Edits to a nanobody directed at phosphoheptose isomerase 1

The nanobody covers a largely helical surface of phosphoheptose isomerase 1 from the Terrabacteria group, where hydrophobic residues at the C terminus lie beside polar and charged side chains. All structures, and all gains, losses and ties described here, are computed estimates rather than measurements.

Target sequence: MAIQEHVQSLVERYPVLEVNQSQIEETYHLFMKTIQSGGTIYMCGNGGSYSDGQHIVGELLKSFDKKRELNSRITEKLVSEYAEEGRYLADNLEAGIDSMVLGSQDAFAYAFSNDVDANLVFAQDLLTRGTEKDTLLCLSSSGNSKNVKYAAMIGKMIGMNVILLSGQQQGTIGEYTNCNILVPETETYKIQELHLPIYHCLCLAVEDSLF

Starting nanobody: QVQLVESGGGLVQAGGSLRLSCAASGRTVSKDPMGWYRQAPGKQRELVAAIAVGGYTFYGDFVKGRFTISRGNAKNTVYLQMNSLSVEDTAVYYCAAADSWGGIKGLDDPENYAYWGQGTQVTVSS

Residues are numbered sequentially along each chain, not by an antibody scheme. Every step edits the best design so far, initially the starting nanobody.

Step 1. With p.Val53Ile in CDR2 and p.Ser100Tyr in CDR3, the design ranks lower and is set aside. Binder Val53 only grazes target Leu210 and Phe211, while the backbone of binder Ser100 hydrogen-bonds to target Asn71. Both replacements add bulk, but the variant has no reliable pose in which to check for crowding.

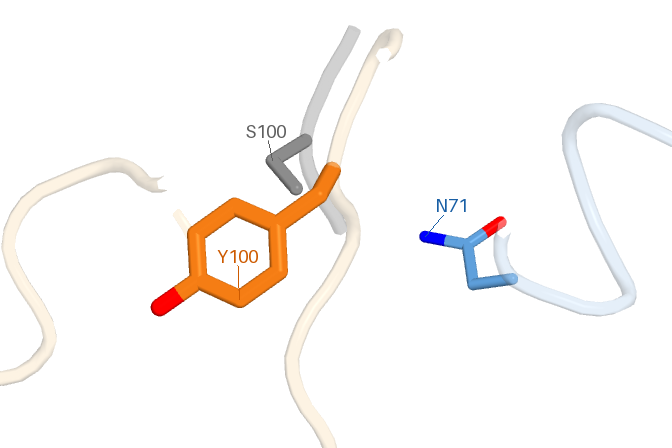
The p.Ser100Tyr edit beside target Asn71, with the old side chain gray, the new one orange and target residues blue, as in all close-ups. Dashes in these pictures mark polar contacts in a single prediction; the text follows the consensus of the predictions, so the two can differ.

Step 2. The CDR3 edits p.Trp101Phe and p.Asp108Lys are together predicted to diminish binding and are dropped. Binder Trp101 rests against target Ile74, and binder Asp108 hydrogen-bonds to target Ser37. The smaller ring or the reversed charge could be responsible; the variant cannot be placed with confidence.

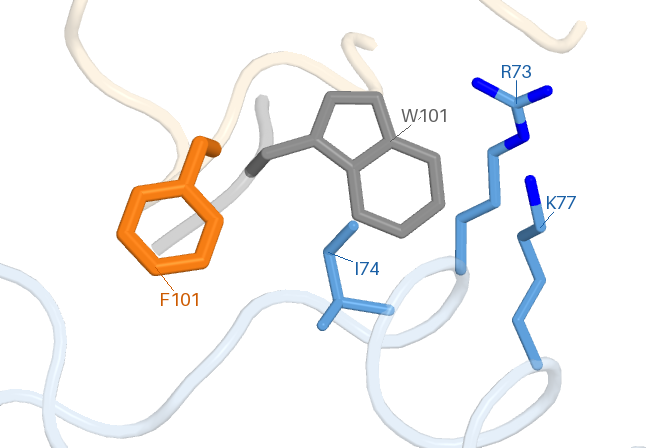
The p.Trp101Phe edit with target Arg73, Ile74 and Lys77.

Step 3. Combining p.Gly103Asn and p.Ile104Tyr in CDR3 leaves predicted affinity about level. Asn103 forms hydrogen bonds to target Asn71 and the Glu69 backbone, where glycine has no stable contact. Tyr104 retains isoleucine's packing against target Leu210 and Phe211, loses target Ile35 and hydrogen-bonds to the Leu210 backbone. The added bonds bring no net benefit, and neither edit is kept.

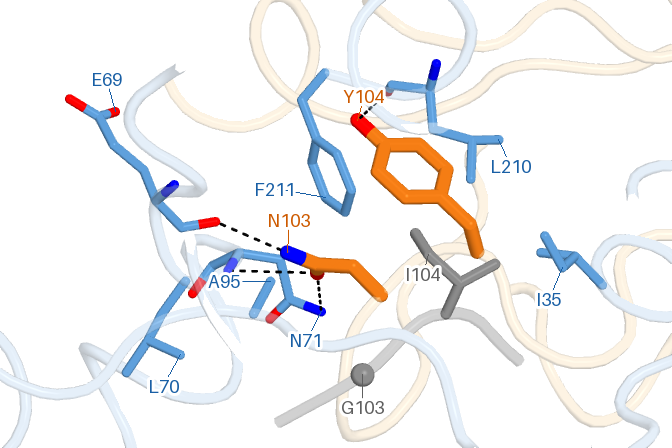
The p.Gly103Asn and p.Ile104Tyr edits among target residues including Glu69, Asn71, Leu210 and Phe211.

Step 4. A variant carrying p.Asp99Thr and p.Gly102Tyr in CDR3 scores below the starting design and is discarded. Threonine cannot reproduce the salt bridge from binder Asp99 to target Arg73, and tyrosine adds a ring where binder Gly102 skims target Ala95 and Gly96. Either could matter, but the resulting pose is uncertain.

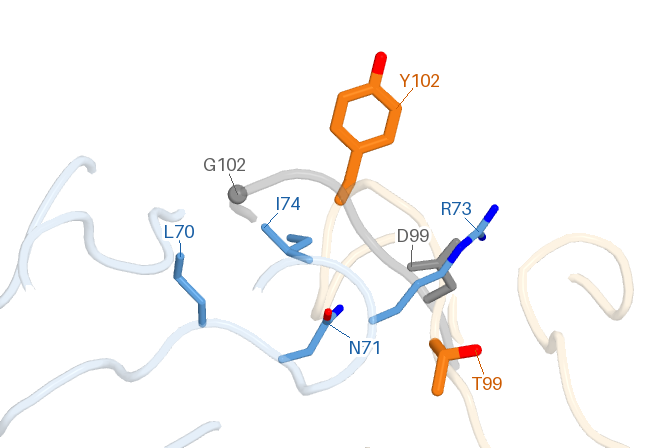
The p.Asp99Thr and p.Gly102Tyr edits with target Leu70, Asn71, Arg73 and Ile74.

Step 5. The CDR3 pair p.Trp101Leu and p.Ile104Tyr is predicted to be harmless, though without a gain it is not adopted. Leucine, like tryptophan, lies against target Ile74, and tyrosine again covers target Leu210 and Phe211. Position 101 therefore seems not to require tryptophan, which casts suspicion on the charge reversal in step 2.

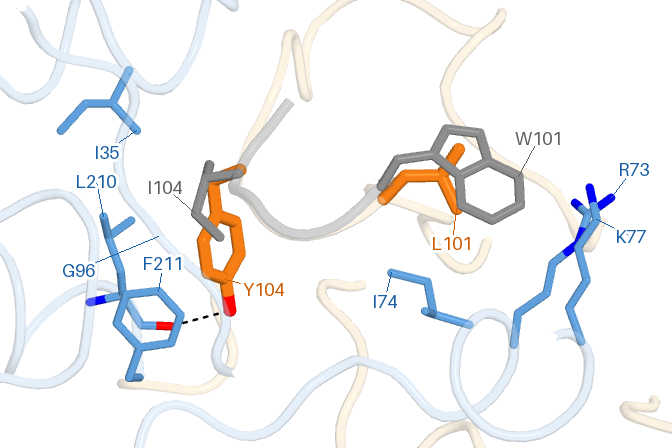
The p.Trp101Leu and p.Ile104Tyr edits near target residues including Ile74, Leu210 and Phe211.

Step 6. After p.Gly54Leu in CDR2 and p.Ser100Gly in CDR3, predicted affinity decreases, so the starting design stays. Both original residues hydrogen-bond through their backbones, Gly54 to target Leu210 and Ser100 to target Asn71. No dependable pose emerges; bulk at 54 or extra flexibility at 100 might disturb those bonds.

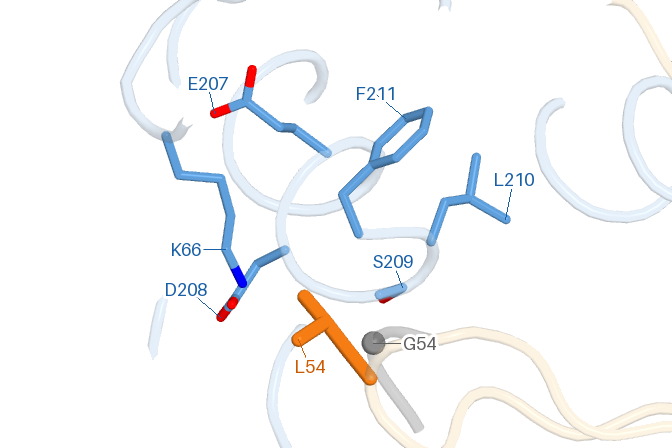
The p.Gly54Leu variant laid onto the earlier design's pose, beside target Lys66 and Glu207 through Phe211.

Step 7. Introducing p.Ala98Tyr and p.Tyr115Arg in CDR3 makes the design rank far higher, and it becomes the best design so far. Local contacts do not explain this: residue 98 only brushes target Asn71 before and after, and Arg115 gives up most of tyrosine's contact with target Arg73. Elsewhere, binder Tyr56 gains packing with target Tyr28, binder Asp108 with target Gln36, and binder Gly106 gains a backbone hydrogen bond to target Ile35, which binder Ile104 releases. The loops may be settling differently.

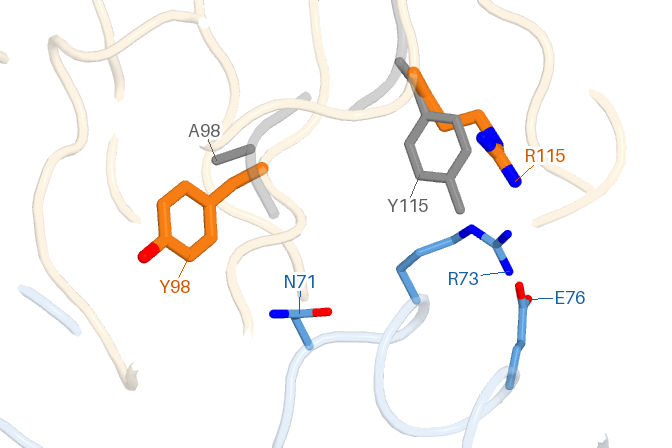
The p.Ala98Tyr and p.Tyr115Arg edits with target Asn71, Arg73 and Glu76.

Step 8. Together, p.Ala52Gly in CDR2 and p.Arg115Met in CDR3 are predicted to be very harmful and are not retained. Glycine removes the methyl group that binder Ala52 sets against target Leu210, whereas binder Arg115 has little contact to lose. Lost packing is a plausible cause, but the edits are not separated and the pose is unreliable.

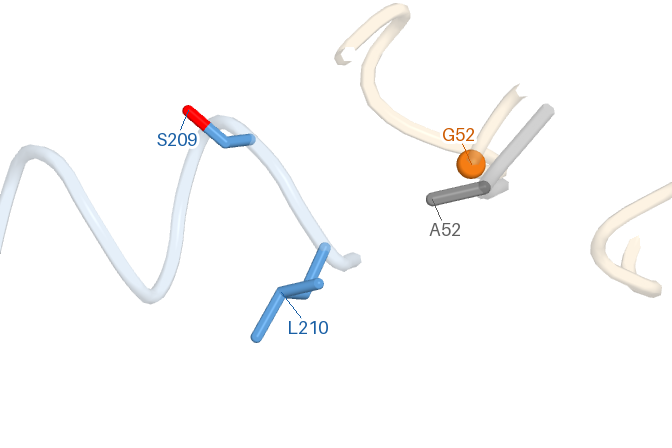
The p.Ala52Gly edit beside target Ser209 and Leu210.

Step 9. With p.Tyr56Glu in CDR2 and p.Arg115Lys in CDR3, predicted affinity decreases sharply, and both are dropped. Glu56 preserves contacts with target Met32 and Ser209 but trades packing against target Tyr28 for a hydrogen bond. Lys115 makes no lasting contact. Replacing an aromatic ring with a charge beside methionine may be costly, despite a new backbone bond from binder Gly106 to target Gln36.

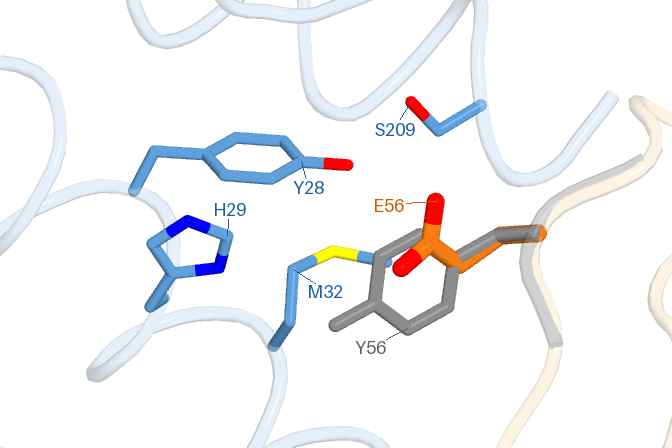
The p.Tyr56Glu edit with target Tyr28, His29, Met32 and Ser209.

Step 10. The variant with p.Phe58Ala in CDR2 and p.Arg115Tyr in CDR3 ties approximately with the best design so far, which stands. Ala58 still meets target Gln36, and Tyr115 lightly touches target Arg73 and Glu76. Elsewhere, hydrogen bonds are gained and some packing is lost. Since restoring Tyr115 preserves the advance of step 7, binder Tyr98 may be its main source, although the edit at 58 clouds the comparison.

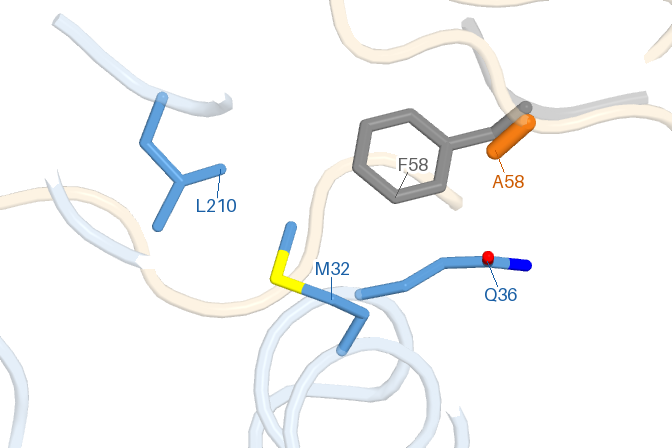
The p.Phe58Ala edit with target Met32, Gln36 and Leu210.

Step 11. Pairing p.Lys31Tyr in CDR1 with p.Gly54Met in CDR2 is predicted to diminish binding greatly, and the pair is rejected. Tyrosine forfeits the salt bridge from binder Lys31 to target Glu69, while methionine adds a side chain where the binder backbone meets target Leu210. Without a trustworthy pose, the cause remains open.

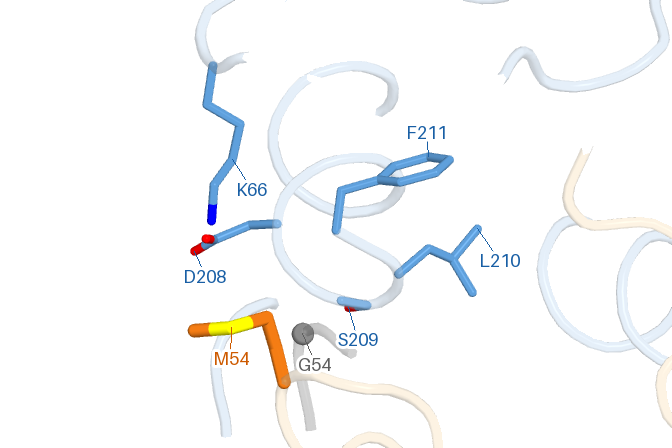
The p.Gly54Met edit beside target Lys66 and Asp208 through Phe211.

Step 12. A design bearing p.Gly54Phe in CDR2 and p.Ile104Met in CDR3 scores far below the best design so far and is discarded, its pose unresolved. Beforehand, binder Ile104 contacts target Leu210 and Phe211 and shares a backbone hydrogen bond with target Gly96. Because position 104 accepts tyrosine in earlier steps, the repeated loss of glycine at 54 is the likelier cause.

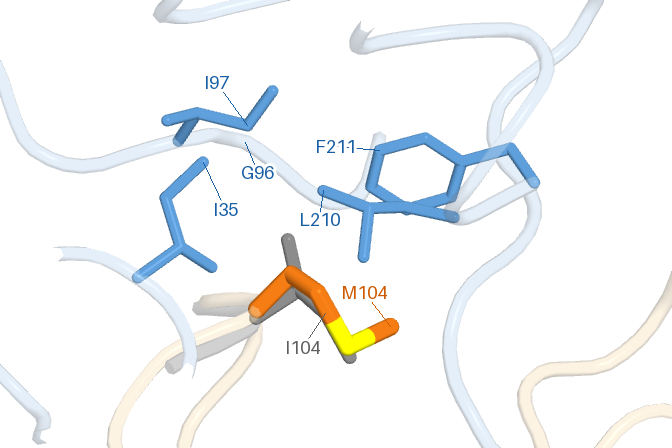
The p.Ile104Met edit with target Ile35, Gly96, Ile97, Leu210 and Phe211.

Step 13. The CDR3 combination of p.Gly106Tyr and p.Asp108Thr ranks far lower and is not carried forward. Binder Gly106 and Asp108 make backbone hydrogen bonds with target Ile35 and Gln36, respectively. A bulky ring or a branched side chain might distort this stretch, though the variant yields no convincing pose.

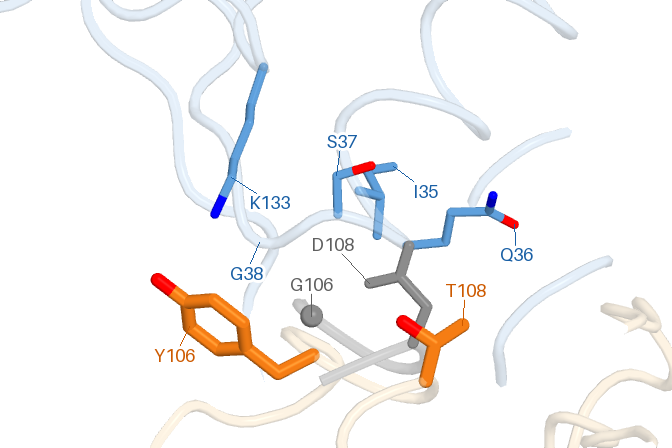
The p.Gly106Tyr and p.Asp108Thr edits with target Ile35 through Gly38 and Lys133.

Step 14. The edits p.Arg27Lys in CDR1 and p.Gly54Val in CDR2 are jointly predicted to be strongly harmful and are set aside. Lysine conserves the charge with which binder Arg27 pairs with target Glu76. The pose again becomes uncertain, as with every replacement of binder Gly54, suggesting that its backbone bond to target Leu210 needs glycine's small size or conformational freedom.

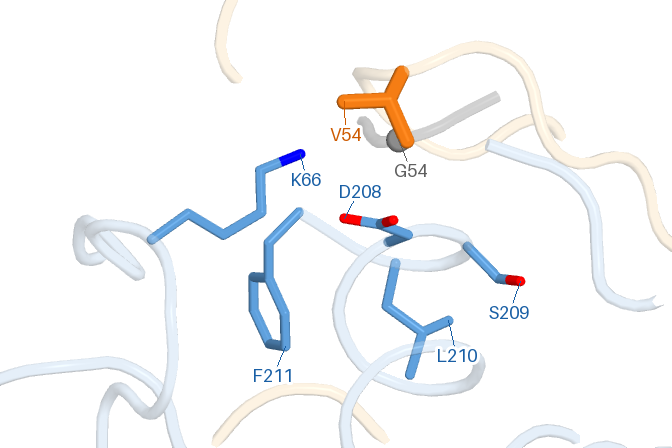
The p.Gly54Val edit beside target Lys66 and Asp208 through Phe211.

Step 15. On introducing p.Ile104Gln and p.Arg115Ser in CDR3, predicted affinity decreases, and neither is kept. Gln104 still lies against target Phe211 but exchanges packing with target Leu210 for a hydrogen bond to its backbone, and the bond to target Gly96 disappears. Ser115 has no persistent contact. This hydrophobic patch probably suits isoleucine or tyrosine better than a polar amide.

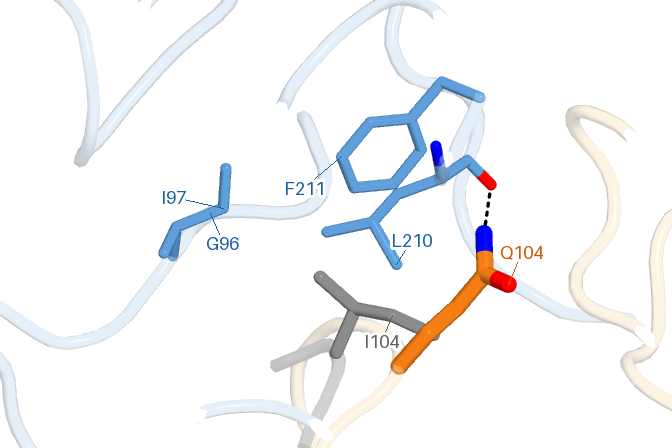
The p.Ile104Gln edit with target Gly96, Ile97, Leu210 and Phe211.

Step 16. Together, p.Arg27Ile in CDR1 and p.Gly103Ser in CDR3 are predicted to boost binding, and both are kept. Their own contacts offer little explanation: position 27 loses its salt bridge to target Glu76, and Ser103 only skirts target Gly96, Ile97 and Asp98. Binder Lys31 also releases target Glu69. New contacts elsewhere may compensate, as binder Phe58 meets target Leu210, binder Leu107 meets target Ile35, and the backbone of binder Tyr59 hydrogen-bonds to target Gln36.

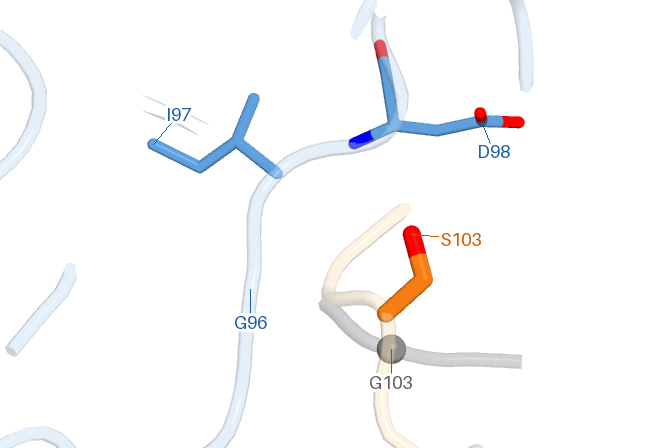
The p.Gly103Ser edit with target Gly96, Ile97 and Asp98.

The best design overall carries p.Arg27Ile, p.Ala98Tyr, p.Gly103Ser and p.Tyr115Arg. It ranks far higher than the start, and its interface is predicted with confidence.

Final nanobody: QVQLVESGGGLVQAGGSLRLSCAASGITVSKDPMGWYRQAPGKQRELVAAIAVGGYTFYGDFVKGRFTISRGNAKNTVYLQMNSLSVEDTAVYYCAAYDSWGSIKGLDDPENYARWGQGTQVTVSS

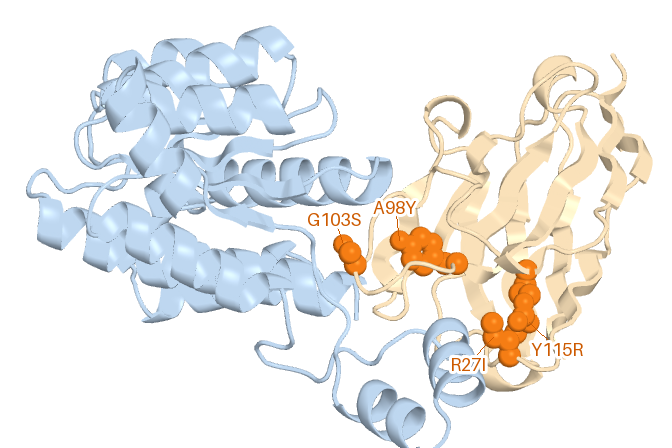
The whole final complex, with the target pale blue, the binder pale orange and side chains that differ from the start as orange spheres.

The predictions favor a binder whose CDR2 and CDR3 surround target Leu210 and Phe211 with nonpolar side chains, here Ala52, Val53, Phe58 and Ile104. Alongside, aromatic binder Tyr56 covers target Tyr28 and Met32, and a hydrophobic residue at binder position 101 meets target Ile74. Complementary charges pair binder Asp99 with target Arg73 and Lys77, and binder Lys105 with target Asp98, whereas the CDR1 salt bridges appear dispensable. Binder Tyr98 seems worth keeping despite scant direct contact.

The predictions also favor preserving the backbone hydrogen bonds of binder Gly54 and Gly106 through Asp108. With the caveat that every edit is tested in a pair, they argue most consistently against any side chain at binder position 54, and more tentatively against bulk at 102 or 106, a negative charge at 56, a polar amide at 104, and loss of Ala52, Asp99 or Asp108.